User: What surface of the DUF4352 domain-containing protein from Mycobacteriaceae does this 87-residue minibinder cover?

Target: MLTGCNQESAAEKKPDVFVPSLPTPPPRPPAYLGDTLELDRIGDSRVAVTVRDVINPATVPNGREPDKTYIAVELSIKNIGRLTITGDANNNVSVVGTDEQTYPSSLATVSNCTNFLYGQFVLAPQSATTGCVAFALPTGVSPTQVRYSPSSGISIDVGVWTL

Starting design: GNTSQTVPAEELEEVLDFMIEFAENRPGERFERLAELLEETREEFEEIVEEEGEKIEGTPFELEFDFENNGSDDPDDVDIDVRLRRR

This is the structural model for those sequences.
């Protein structure tokens, strides 16, 4: 019954009509391709991250693992803090598959996009850069989420884009 | 492929110094070349600063990288170009 109220009348104990409250709200609304998330880093730094595209399949000219399908996640990273930051996108980005497994990046070279400075980025305040991160997924597994952790697993803040 | 960023003049030396340190701490011919190109870029920027003086402040620069990997098995078989342009 949704008509109950939080009253403190002496004649009525609050029969708890379940009213959805936000005692534990989600950290953020769901994000999708093209959406920008602002994420905290350790050290008073913040980034704005946009997952721009997922290339599926990505072309890997050499060094392919057998029974893998390669994808590339293209993203932009902007330093919205006050200090120059450095990071390694290959460590910051992961992908969740339809098998519910989380996959780390692959160092395979993919065509038609650039892996930042071999994963590394260096950004002055308000600077942004775009690059991609490759992943090798078992054949038959499709990506369902992209995840970005600004401090490589030490971060309390993680961005999630639903695909 | 190609990647770039716009960096204001007053931050560019620090950004280049971080990138040079990164390249110098990685093994391989591609990283030696990258470090060389970045050092040349830093020298180019220093000359611009000497010529412009305080007029340089706030000026946006585009720092652009181009990597051409033709699918060779050798990870050092890559053409690297670094360009700095005043915007």
């Amino acid at each position: 019954m949704l008509t109950g109220c939080n009253q403190e009348s002496a004649a009525e104990k609050k029969p708890d009509v379940f009213v959805p409250s936000l005692p534990t709200p989600p950290p953020r609304p769901p994000a999708y391709l093209g959406d920008t998330l602002e994420l905290d880093r350790i050290g008073d730094s913040r980034v704005a991250v946009t997952v721009r595209d997922v290339i599926n399949p990505a072309t890997v000219p050499n060094g392919r693992e057998p029974d893998k399908t390669y994808i590339a996640v293209e993203l932009s990273i902007k330093n919205i803090g006050r200090l120059t930051i450095t990071g390694d996108a290959n460590n910051n980005v992961s992908v969740v598959g339809t098998d519910e497994q989380t996959y780390p990046s692959s160092l395979a070279t993919v065509s038609n996009c650039t892996n930042f400075l071999y994963g590394q980025f260096v950004l002055a305040p308000q600077s942004a850069t775009t690059g991609c991160v490759a992943f090798a997924l078992p054949t038959g597994v499709s990506p369902t989420q992209v995840r970005y952790s600004p401090s490589s697993g030490i971060s309390i803040d993680v961005g999630v884009w639903t695909l | 492929g190609n990647t770039s960023q716009t960096v204001p003049a007053e931050e560019l030396e620090e950004v280049l110094d971080f990138m040079i340190e990164f390249a110098e701490n990685r093994p391989g011919e591609r990283f030696e070349r990258l470090a060389e190109l970045l050092e040349e870029t830093r020298e180019e920027f220093e000359e611009i600063v000497e010529e412009e003086g305080e007029k340089i402040e706030g000026t946006p620069f585009e720092l652009e990288f181009d990597f051409e990997n033709n699918g060779s098995d050798d990870p050092d078989d890559v053409d690297i170009d670094v360009r700095l342009r005043r915007r």

Advisor: It covers strands bearing target T86, V122 and S127 to T130, plus loops carrying T84, T114, L117, Y118 and A124. The binder's first strand supplies hydrogen bonds, while two helices and its second strand supply mostly nonpolar packing. All structures and binding outcomes here are computed, not measured.

User: How do the binder substitutions V7Y and E14T change affinity?

Advisor: They probably lower it sharply. V7 only grazes target A124 and S127, while E14 packs and hydrogen-bonds with target T84. The variant has no reliable pose. Tyrosine may crowd the strand, or threonine may suit the helix poorly, but their effects cannot be separated.

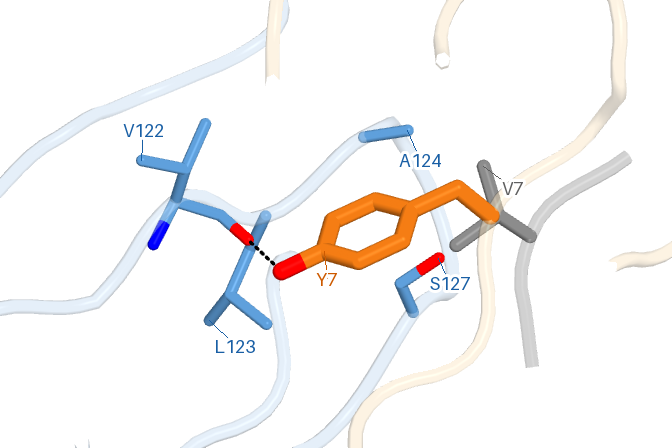
V7Y near target V122, A124 and S127, with the old side chain gray, the new one orange and target residues blue. Throughout, dashed lines are the polar contacts of just the one model drawn; the text follows the consensus of the predictions, so the two can differ.

User: Is the variant with F18D and R26Y a better binder than the working design?

Advisor: No, it is predicted to be poorer. F18 rests against target T84, T86 and V122. The variant binds in a different pose, with D18 near the like charge of target D44. Position 26 trades a faint contact with target Y118 for packing against L22 and I156, apparently without compensating.

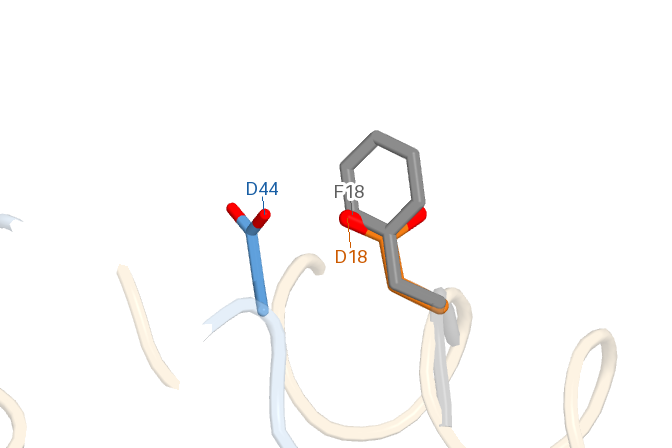
F18D near target D44, with the old binder laid onto the new pose.

User: Is Q5D harmful or helpful to the complex?

Advisor: Very harmful, by prediction. Q5, in the first strand, hydrogen-bonds to the backbone of target V122, and the variant cannot be placed confidently. Aspartate is shorter and lacks glutamine's amide donor, so it plausibly cannot keep that bond.

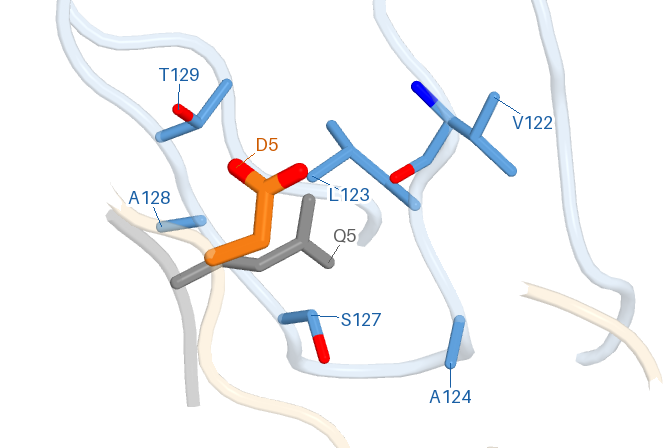
Q5D near target V122 and S127, with the variant laid onto the earlier pose.

User: Suppose E11S and M19I were present. Would this become a poorer binder?

Advisor: Yes, it is expected to be much poorer. In the first helix, E11 lies against target A124 and P125, whereas serine just brushes A124. I19 keeps methionine's contacts with target L117 and V122, but binder V15 loses its packing with target A124, and binder F22 and L34 lose theirs with L117. The pair seems to loosen the surrounding fit.

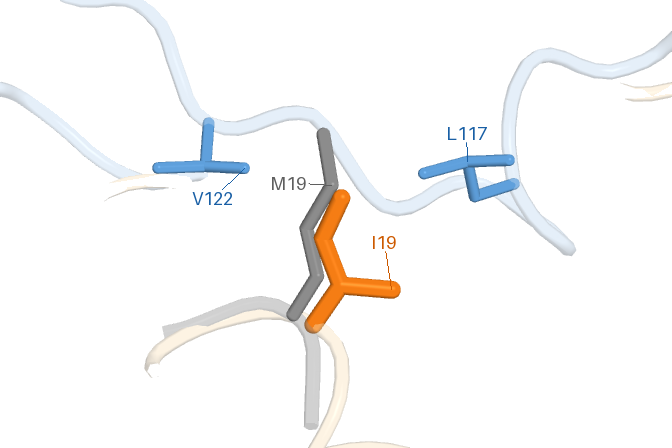
M19I beside target L117 and V122.

User: Is the binder improved by F65E with F67M?

Advisor: It appears not; predicted binding worsens greatly. Both second-strand rings contact target L117, and F67 also meets T114 and Y118. No dependable pose emerges, perhaps because the pair removes aromatic surface and brings charge to a nonpolar patch.

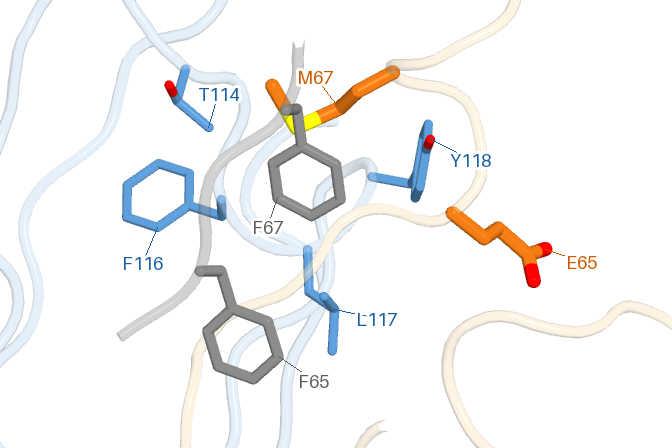
F65E and F67M near target T114, L117 and Y118, overlaid on the earlier pose.

User: What do E14P and L34H do to affinity?

Advisor: They probably reduce it severely. E14 contacts target T84, and L34, in the second helix, leans on target L117. The new contacts are uncertain. Proline could disrupt the first helix, and histidine could be too polar beside L117.

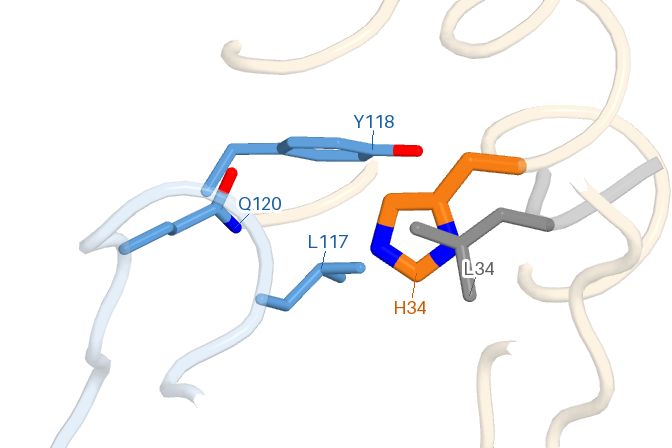
L34H near target L117, Y118 and Q120.

User: Does the I80P variant bind better than the working design?

Advisor: No, it is predicted to bind far worse. I80 scarcely reaches target Y118, so direct contact does little to explain the loss of a reliable pose. Proline lacks a backbone NH and may distort the binder's third strand.

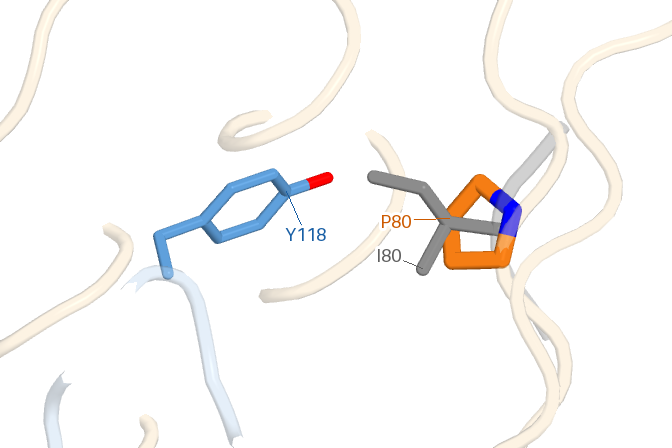
I80P near target Y118.

User: Do Q5G and D73S together harm or help the complex?

Advisor: They harm it badly in the prediction, leaving the pose unresolved. Glycine removes the side chain that bonds to the backbone of target V122, while loop residue D73 only skims target N62. Q5D makes position 5 the likelier cause, though this pair does not isolate it.

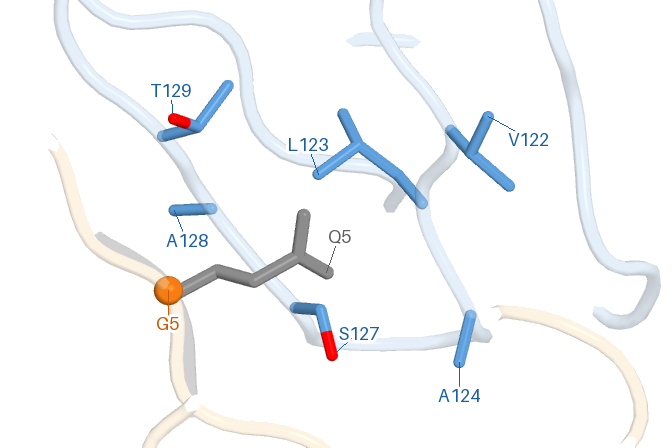
Q5G near target V122 and S127, overlaid on the earlier pose.

User: With E14I and G71N present, would binding be poorer?

Advisor: No, it is predicted to be better, and this variant becomes the working design. E14's contacts with target T84 and loop residue G71's backbone bond to target N62 disappear, and neither new residue touches the target steadily. However, binder E11 gains a hydrogen bond to T84. That rearrangement may help, but neither substitution can be credited alone.

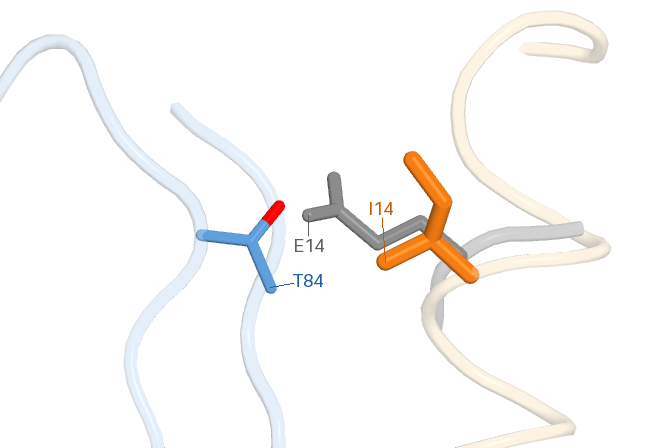
E14I near target T84.

User: Is the binder improved by F18R and F67L?

Advisor: Apparently not; modelled binding falls steeply. R18 still packs with target T84 and V122 and bonds to T84's backbone, but loses T86. L67 keeps only target Y118, giving up T114 and L117, and binder F22 also loses L117. The added hydrogen bond seems a poor trade for that packing.

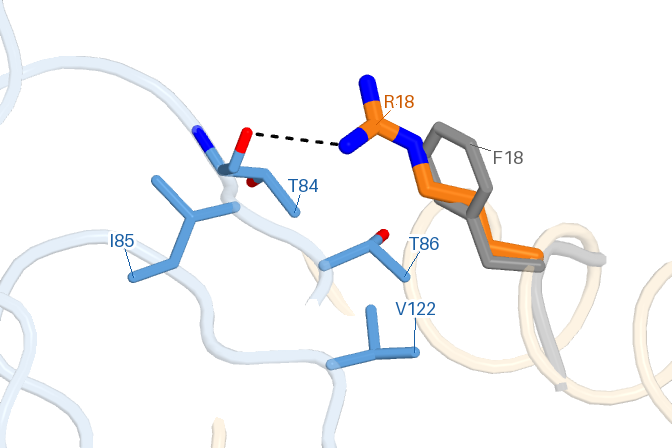
F18R beside target T84, T86 and V122.

User: How does F67S change affinity?

Advisor: It probably lowers it greatly. The ring spans target T114, L117 and Y118, whereas serine makes no lasting contact. This lone substitution suggests that the patch needs a large nonpolar partner.

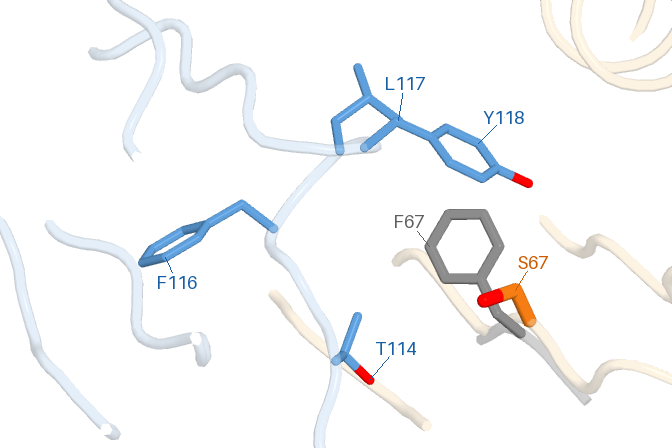
F67S near target T114, L117 and Y118.

User: Is the V15L version a better binder than the working design?

Advisor: No, it is computed to be far poorer, with no trustworthy pose. V15 fits against target V122 and A124 from the first helix. Leucine is also nonpolar, so its greater length or different shape may be the problem.

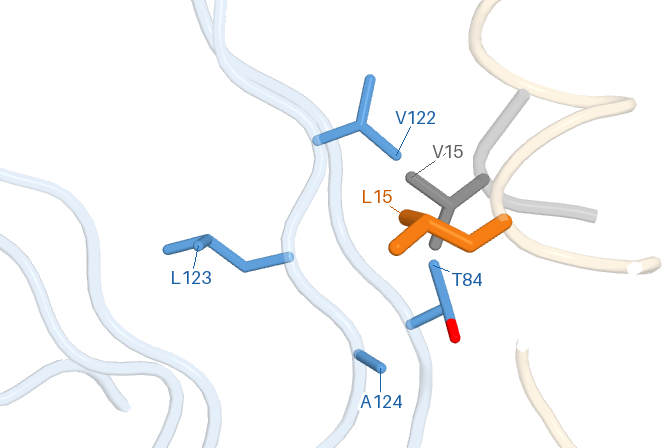
V15L near target V122 and A124.

User: Is N2E harmful or helpful?

Advisor: Neither; it is predicted to be roughly neutral and is not kept. Both residues bond to target T114 through the binder's backbone, which may explain the tolerance.

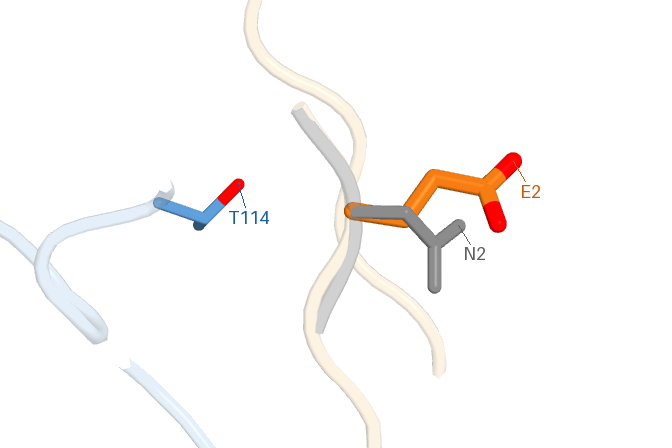
N2E beside target T114.

User: Suppose N2V were present. Would the binder be poorer?

Advisor: No, it is expected to be better, and V2 joins I14 and N71 in the working design. The backbone bond to target T114 is unchanged, so contacts do not explain the gain. Valine favors strand geometry more than asparagine or glutamate does, and may steady the first strand.

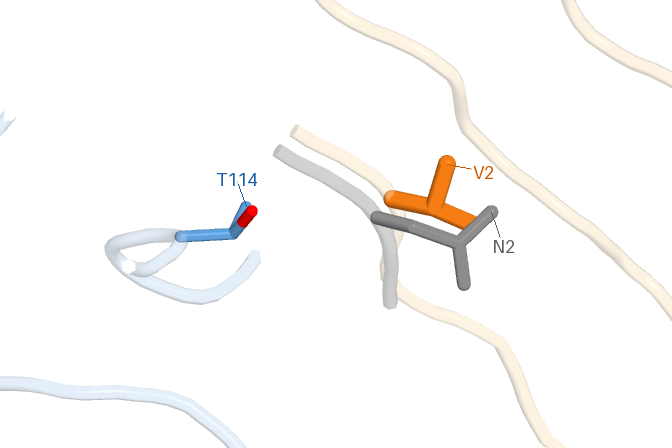
N2V beside target T114.

User: Do V7E and N71G improve the binder?

Advisor: It appears not; predicted binding is much worse, and the pose is uncertain. V7 lightly touches target A124 and S127, and N71 has no steady partner, so lost contacts explain little. Charge at position 7 may unsettle the strand, or restoring glycine may undo some of the earlier gain.

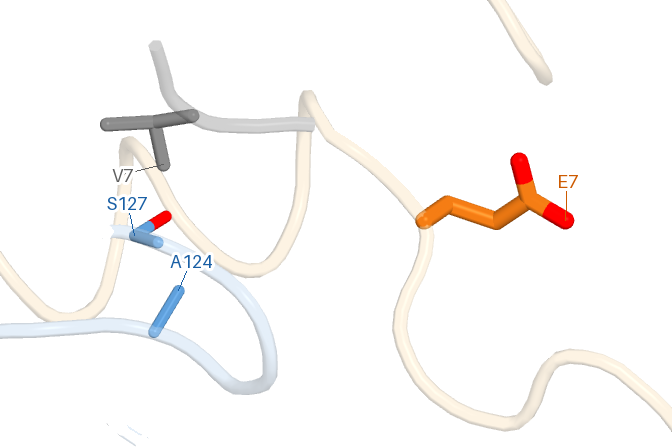
V7E near target A124 and S127, overlaid on the earlier pose.

User: How do G1A and V15A affect affinity?

Advisor: They probably cut it sharply. G1 hardly meets target T114, while V15 sits against target V122. The variant has no convincing placement. Alanine may be too small at position 15, as leucine may be too large, although G1A could contribute.

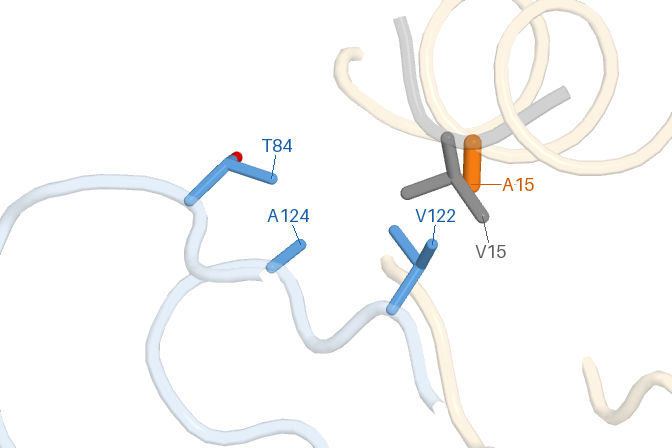
V15A near target T84, V122 and A124.

User: Does the variant with P8D and E11K bind better than the working design?

Advisor: No, its predicted binding is far weaker. P8 grazes target A124 and S127, while E11 bonds to target T84 and packs against A124 and P125. Without a dependable new pose, both the charge reversal and the loss of proline's rigidity remain possible causes.

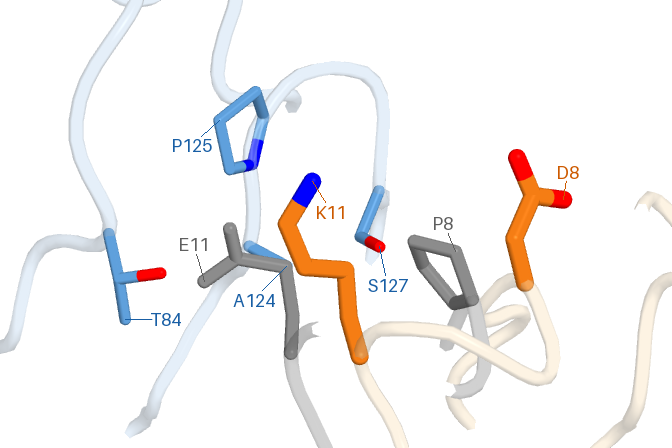
P8D and E11K near target T84, A124, P125 and S127.

User: Does F65H harm or help the complex?

Advisor: It is predicted to do substantial harm. F65 presses against target L117, and the variant cannot be positioned reliably. Histidine keeps a ring but is smaller and more polar. As with the variant containing F65E, lost nonpolar packing is a plausible reason.

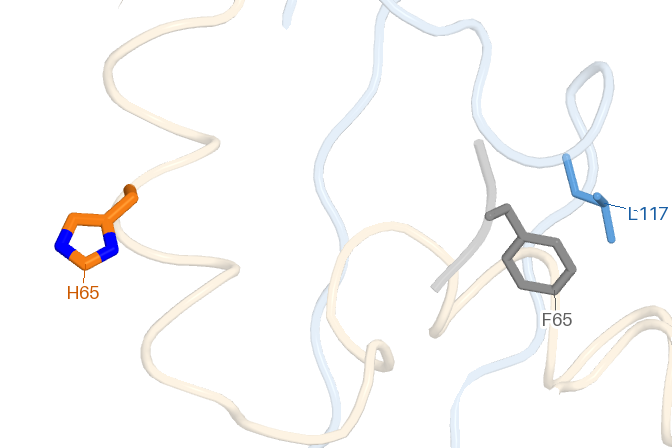
F65H near target L117, overlaid on the earlier pose.

User: Which design is best overall?

Advisor: The one carrying N2V, E14I and G71N, which is predicted to bind better than the start. Its interface is modelled with confidence, and there I14 does pack against target T84, while binder S4 makes a backbone hydrogen bond to target T129.

Final design: GVTSQTVPAEELEIVLDFMIEFAENRPGERFERLAELLEETREEFEEIVEEEGEKIEGTPFELEFDFENNNSDDPDDVDIDVRLRRR

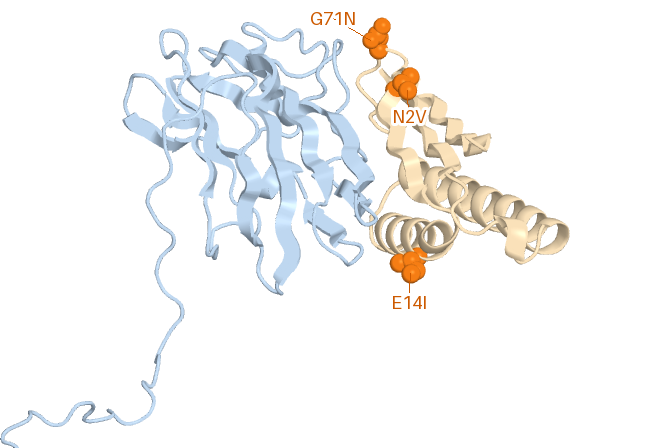
The final complex, with the target pale blue, the binder pale orange and side chains that differ from the start as orange spheres.

User: What does this target want from a binder?

Advisor: The predictions favor a hydrogen-bonded first strand beside closely fitted nonpolar packing. In that strand, they favor valine at binder position 2, whose backbone bonds to target T114, and glutamine at 5 to reach the backbone of target V122.

In the first helix, they favor E11 by target T84, A124 and P125, a valine-sized residue at 15 against target V122, and F18 across target T84, T86 and V122. Target L117 and Y118 are best served by large nonpolar partners, most clearly binder F65 and F67, with M19, F22, F31 and L34 around them. Binder I14 and N71 are supported only as a pair.

The predictions argue against putting polar or charged residues in the aromatic positions, shortening Q5, resizing V15, or introducing proline into the third strand, even where it hardly meets the target.